The target is an ASCH domain-containing protein from Candidatus Pacearchaeota.

Target sequence: MKIKSSKPIGKIVKGDKMKVNGKELVVDAHYVFEDYKTTKEMLIELYDPKAKEDAGDFQLRYFDDQVEDTIKFYELKVIVYEDVEIKSLEW

Starting nanobody, numbered sequentially along the chain: QLQLVESGGGLVQAGGSLRLSCTASGSYYRIGWFRQGPGKEREFVAVIKSSTGRMYYVDSVKGRFTISRDNAKNTLYLQMNSLKSEDTAVYYCAAVLRFGGYDFDYWGKGTRVTVSS

Co-folded model of the target and the binder:
Amino acid sequence: MKIKSSKPIGKIVKGDKMKVNGKELVVDAHYVFEDYKTTKEMLIELYDPKAKEDAGDFQLRYFDDQVEDTIKFYELKVIVYEDVEIKSLEW
Amino acid sequence: QLQLVESGGGLVQAGGSLRLSCTASGSYYRIGWFRQGPGKEREFVAVIKSSTGRMYYVDSVKGRFTISRDNAKNTLYLQMNSLKSEDTAVYYCAAVLRFGGYDFDYWGKGTRVTVSS
Repeated sequence: MKIKSSKPIGKIVKGDKMKVNGKELVVDAHYVFEDYKTTKEMLIELYDPKAKEDAGDFQLRYFDDQVEDTIKFYELKVIVYEDVEIKSLEW
Repeated sequence: QLQLVESGGGLVQAGGSLRLSCTASGSYYRIGWFRQGPGKEREFVAVIKSSTGRMYYVDSVKGRFTISRDNAKNTLYLQMNSLKSEDTAVYYCAAVLRFGGYDFDYWGKGTRVTVSS
């Protein structure tokens, strides 16, 4: 997995852009999904502004104490988010 | 705890139309419609994600059914056009409450739609 970052992932906010596997996505929200005291599971909601309404909905999830080791990418398939291998990630 | 109340079901002739309503008592992450036909398993029909308004449909209803909502009334709609006998089912409103989640844990009691030939 290749990662290029312009700022800490925790500073990503609504309206920022992220590129995942070459696809440019827009950040819709960034929040704590679950707080485990020693770490937090974070969730970034993303969408493809060029996709039709029935496509282009994604999530990134990561634990904030080990971002590179835990970050996962998911694509919404109808009603279920399915994992997608990250080959490259840039913000 | 989220409450969902459906209405608008009934008997309609094939080729006809119906509009279903679902009033929600609170906020949700995603909300949508499922249906269960006689002797069949419950199946997904349509859903809206609250944050983006993006809509997803099962292929068998695309072009015939339209999901929509009125945020001021916290009410979800399903406009069903060009109805077929295979659309006969109990239609359920269902929601994912937790933001980021994917489990439809909250369900209405359902409203019956019967399409006669």

Every structure and binding outcome here came from computation rather than experiment.

Under the first substitution, Phe99Trp, predicted affinity for the target held steady. Both rings rested against the target's Tyr31, and the larger indole found no additional partner. The starting design remained the current lead.

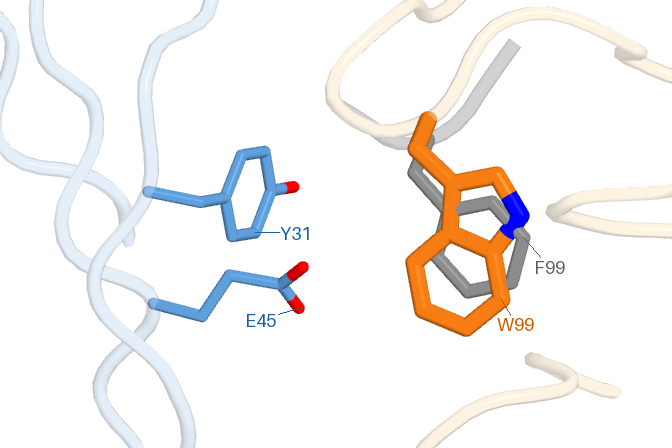
Phe99Trp near target Tyr31 and Glu45, with the old side chain gray, the new one orange and target residues blue. The close-ups each come from a single predicted structure, whose polar contacts are dashed; the description keeps to bonds found in a majority of the models.

From what the model said, Arg54Trp likely had no effect on binding. Arginine had leaned on target Tyr47 and Glu53 and hydrogen-bonded to the backbone of Asp48, Lys52 and Ala55. Tryptophan only grazed this patch, and binder Met55 lost its backbone bonds too. The contacts did not explain why these losses were tolerated.

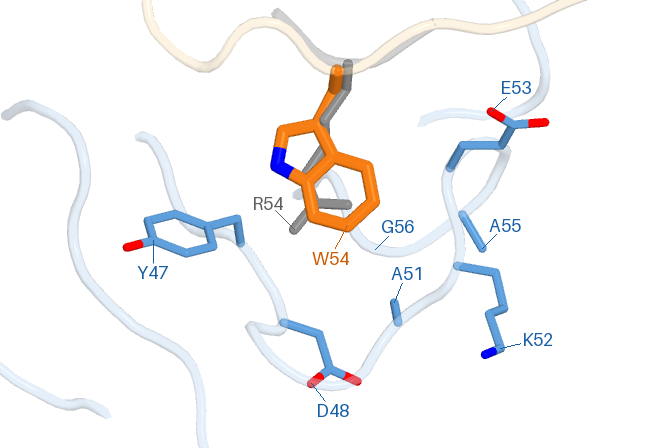
Arg54Trp beside target Tyr47, Asp48, Glu53 and Ala55.

With Thr52Val present, the binder's modelled hold stayed about the same. Replacing a hydroxyl with a methyl turned a glancing touch on target Asp28 into packing against Asp28 and Tyr47, while binder Arg54 gained a salt bridge to target Asp57. Despite those contacts, the substitution was not kept.

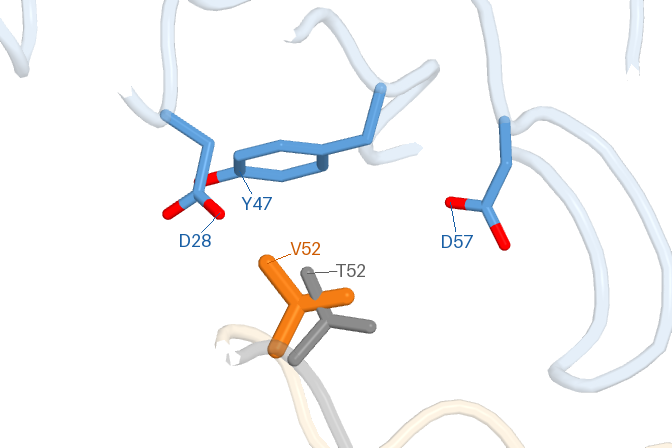
Thr52Val with target Asp28, Tyr47 and Asp57.

The Tyr56Met variant matched the current lead in predicted affinity. Tyrosine had contacted target Asp54 and Leu76 and hydrogen-bonded to Asp57. Methionine lost that bond and lay against Asp54 and Val78, so its flexible, nonpolar chain may have been an adequate stand-in.

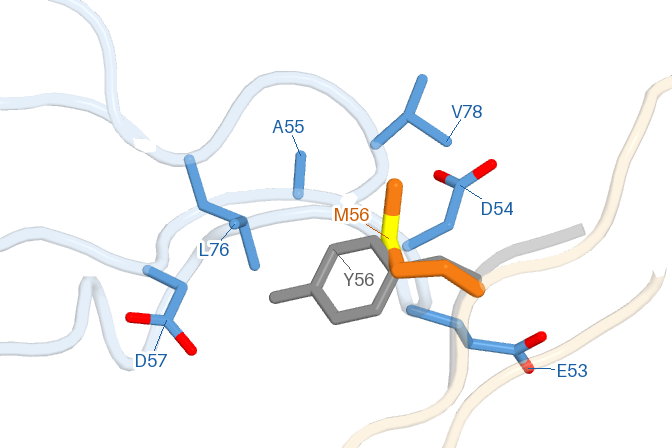
Tyr56Met among target Asp54, Asp57, Leu76 and Val78.

With Tyr29His, predicted binding weakened. Tyrosine had hydrogen-bonded to target Glu45, Gln59 and Tyr81, a polar cluster that the shorter histidine might struggle to reach. The variant could not be placed reliably on the target, leaving its contacts unknown.

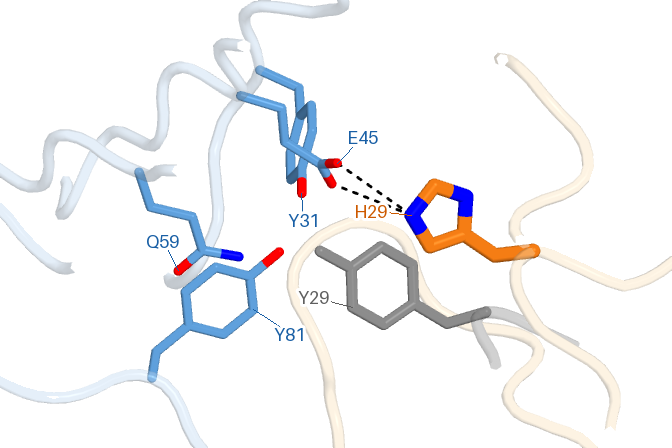
Tyr29His near target Glu45, Gln59 and Tyr81.

Under Lys49Ser, computed affinity went down. Lysine had formed salt bridges with target Glu45 and Asp57, plus a hydrogen bond to Tyr81. No dependable structure emerged, but a short, neutral serine probably could not replace a positive charge held between two carboxylates.

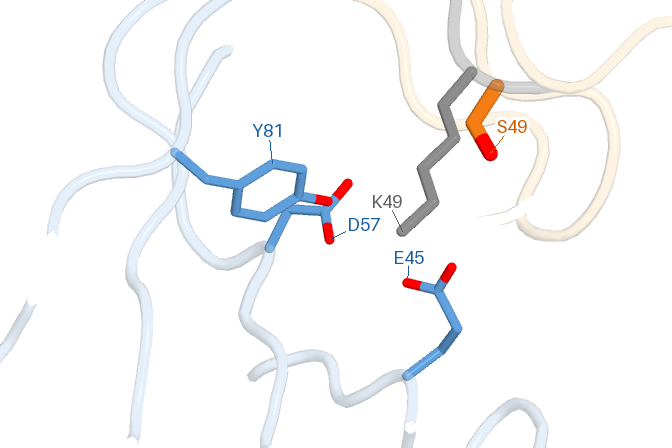
Lys49Ser with target Glu45, Asp57 and Tyr81.

According to the model, Arg54Gln and Met55Lys together likely enhanced binding greatly, and this variant became the current lead. Glutamine exchanged arginine's contacts for a hydrogen bond to the backbone of target Gly56 and packing against Asp57. Lys55 kept methionine's backbone bond to target Asp54 but let go of Glu53.

Nearby, binder Thr52 settled against target Tyr47, and binder Tyr56 gained contacts with target Ala55 and the Asp57 backbone, although some packing on target Ile79 was lost. This stretch may have fitted the target's loop better, but the trial could not divide the credit between the substitutions.

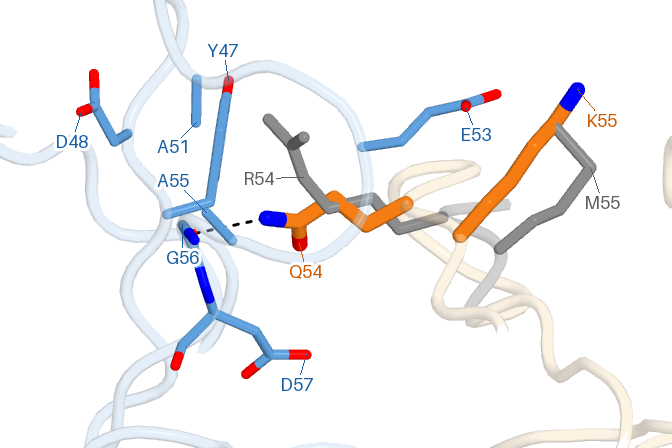
Arg54Gln and Met55Lys beside target Tyr47, Glu53, Gly56 and Asp57.

When Tyr29His was tried on this new background, the binder's grip was predicted to hold. Histidine gave up the bonds to target Glu45, Gln59 and Tyr81 and merely brushed Glu45. New contacts elsewhere, including a salt bridge from binder Lys49 to target Asp28, may have compensated. The current lead kept its tyrosine.

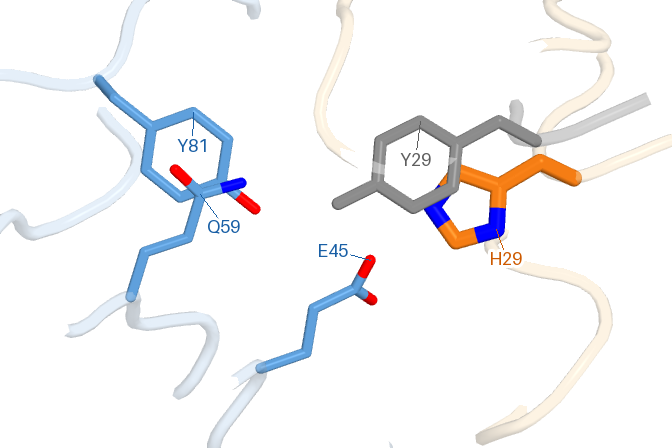
Tyr29His beside target Glu45, Gln59 and Tyr81.

The Ser51Lys variant fell far below the current lead in predicted affinity. Serine's hydrogen bond to target Asp28 disappeared, and lysine made little contact with Asp28 or Ala29. Binder Thr52 and Gln54 also lost contacts, suggesting that the long chain unsettled its neighbors despite having a charge complementary to aspartate.

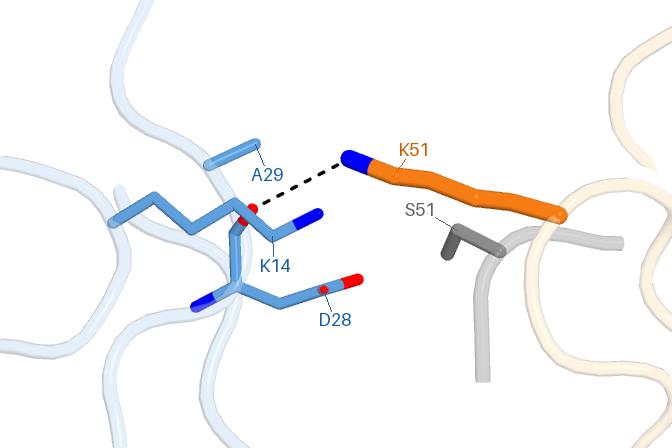
Ser51Lys near target Lys14, Asp28 and Ala29.

With Arg30Phe and Gly100Asn, modelled binding weakened sharply, and the complex was too uncertain to interpret. Arginine had bonded to the backbone of target Ile79, while glycine's own backbone had bonded to target Tyr31, Gln59 and Arg61. Adding a side chain at 100 might have obstructed that close approach, though either substitution could have been responsible.

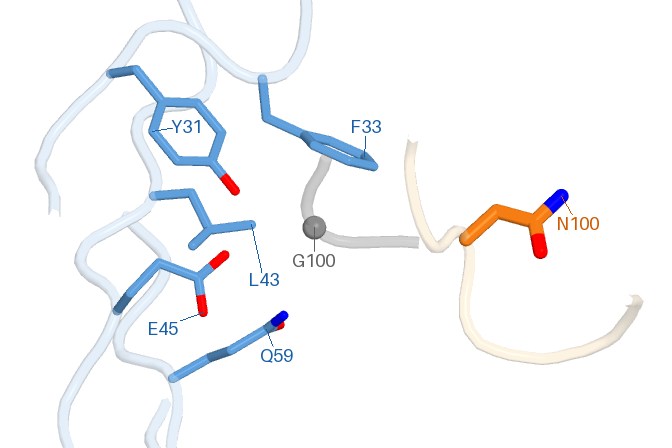
Gly100Asn, overlaid on the earlier design's pose, with target Tyr31, Phe33, Leu43 and Gln59.

Under Phe99Trp, now tested alongside Gln54 and Lys55, predicted affinity went up, and the substitution joined the current lead. Where phenylalanine had met only target Tyr31, the broader indole also reached Ala29 and Glu45, although binder Tyr29 lost its bond to target Gln59. The same change had been neutral in the first trial, so its value apparently depended on the surrounding interface.

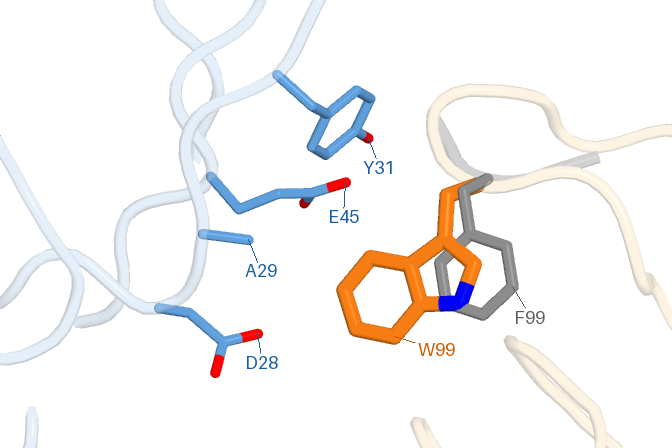
Phe99Trp with target Ala29, Tyr31 and Glu45.

The model indicated that Gln54Asn with Tyr102Phe likely diminished binding by a wide margin. Asparagine lost glutamine's bond to target Gly56 and its packing against Asp57. Tyr102 had lain against target Leu76, Ile79 and Tyr81, whereas phenylalanine only skimmed Ile79. Both sites loosened, so this trial alone could not assign the cost.

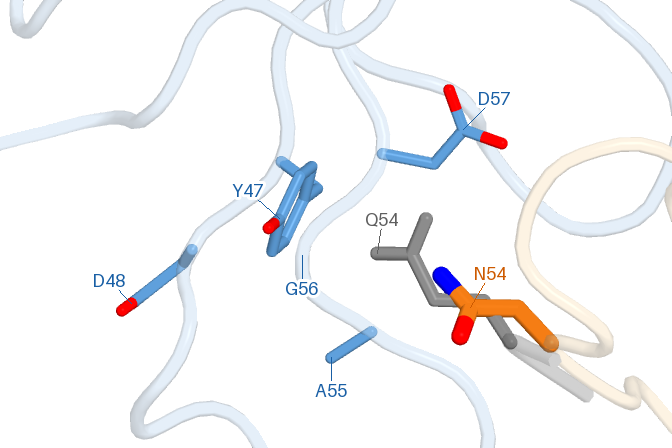
Gln54Asn near target Ala55, Gly56 and Asp57.

Once Gln54Phe was present, the binder's predicted hold loosened greatly. The ring could not hydrogen-bond to the backbone of target Gly56 and made only faint contact there and at Ala55. Binder Thr52 and Tyr56 also lost contacts with target Tyr47 and Asp57, respectively.

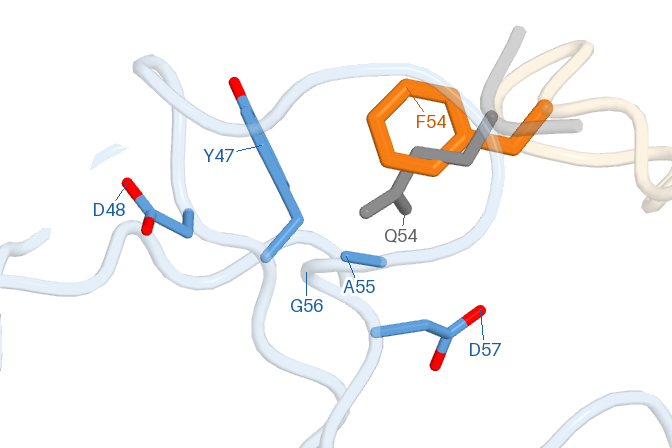
Gln54Phe beside target Tyr47, Ala55, Gly56 and Asp57.

The Gly100Val variant had far lower computed affinity than the current lead, with no trustworthy bound arrangement. This time glycine was replaced alone. Its backbone bonds to target Tyr31, Gln59 and Arg61 plausibly required a tight fit or a backbone shape that branched valine could not adopt.

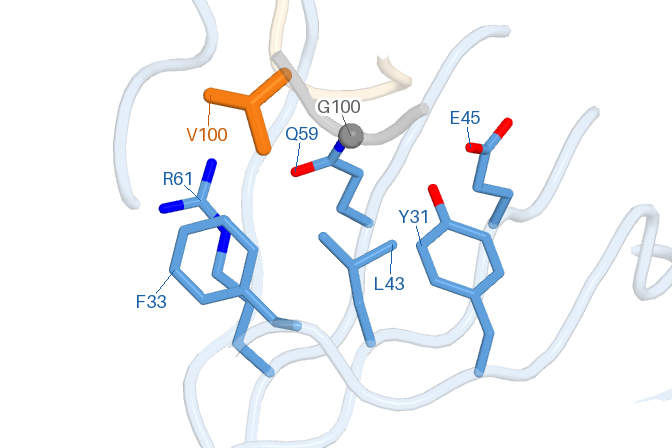
Gly100Val among target Tyr31, Phe33, Gln59 and Arg61.

With Gln54Asn alone, predicted binding weakened severely. Asparagine carried the same amide on a chain one carbon shorter, yet scarcely reached target Gly56 and Asp57, and binder Thr52 slipped off target Tyr47. Together with the phenylalanine result, this suggested that the current lead needed both glutamine's polar tip and its length.

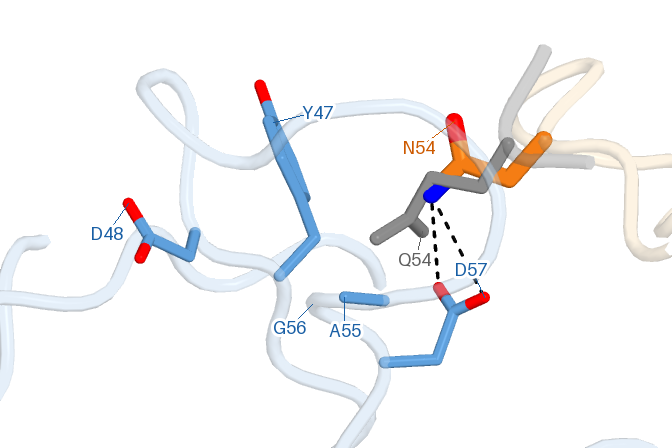
Gln54Asn with target Tyr47, Gly56 and Asp57.

Under Ser51Asp, predicted affinity dropped steeply. The model offered no reliable placement, but the hydroxyl that had bonded to target Asp28 was now a carboxylate likely to repel it. Since lysine had also fared badly, the site seemed to prefer a small, neutral hydrogen-bond donor over either charge.

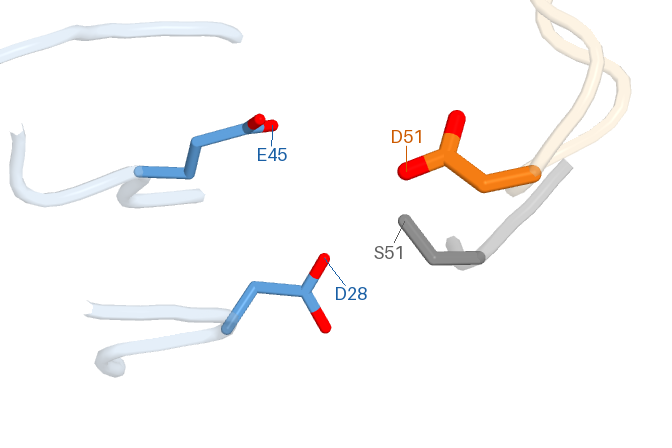
Ser51Asp near target Asp28 and Glu45.

From what the model said, Tyr102Val likely enhanced binding, and it entered the current lead. Valine kept the packing against target Tyr81 but released Leu76 and Ile79. Meanwhile, binder Arg30 came to rest on target Leu76, and binder Tyr29 regained hydrogen bonds to target Gln59 and Tyr81. The smaller side chain may have given those residues room to settle.

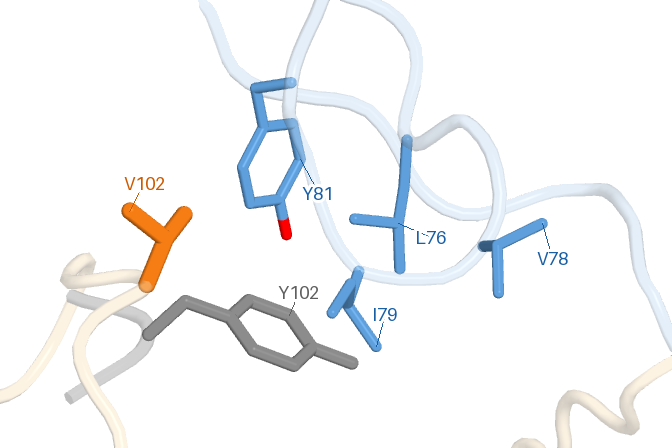
Tyr102Val beside target Leu76, Ile79 and Tyr81.

With Arg30Val and Gly100His in place, the binder's hold was expected to loosen drastically, and no credible complex emerged. The pair removed the arginine lying against target Leu76 and put a ring where glycine had approached target Tyr31, Gln59 and Arg61. The loss was consistent with the other glycine replacements, although Arg30Val may have contributed.

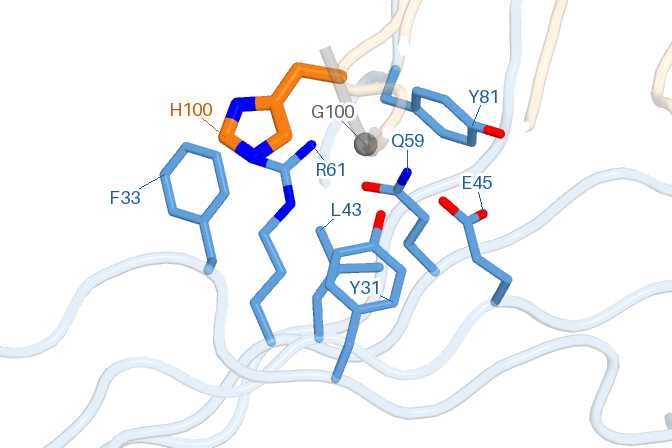
Gly100His among target Tyr31, Phe33, Gln59 and Arg61.

The best design overall carried Arg54Gln, Met55Lys, Phe99Trp and Tyr102Val. It was predicted to bind far better than the start, with a confidently modelled interface.

Final sequence: QLQLVESGGGLVQAGGSLRLSCTASGSYYRIGWFRQGPGKEREFVAVIKSSTGQKYYVDSVKGRFTISRDNAKNTLYLQMNSLKSEDTAVYYCAAVLRWGGVDFDYWGKGTRVTVSS

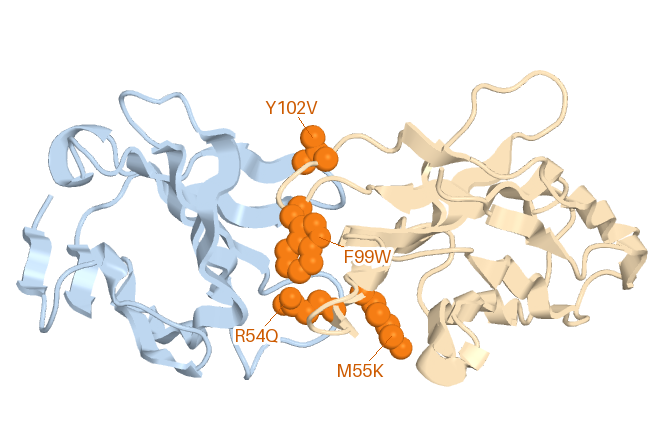
The final complex, with the target pale blue, the binder pale orange and side chains that differ from the start as orange spheres.

Across the target's strands, the predictions favored a binder with Gly100 bonding through its backbone, a small hydroxyl at 51 facing target Asp28, and positive Lys49 between target Glu45 and Asp57. Binder Tyr29 added hydrogen bonds, though its importance varied with the background. Beside the target's loop, they favored Gln54, in company with Lys55, reaching the backbone of target Gly56.

For packing, they preferred compact Val102 against target Tyr81 and, once Gln54 and Lys55 were present, Trp99 against target Tyr31, its only packing partner in the final model. Binder Tyr56 and Phe44 covered a nonpolar patch around target Val78, while binder Lys62 and Arg98, never varied, paired with target Asp54 and Glu34. The changes to avoid, by these predictions, were adding a side chain at 100, placing a charge at 51, trading Lys49 for a small neutral residue, and making Gln54 shorter or aromatic.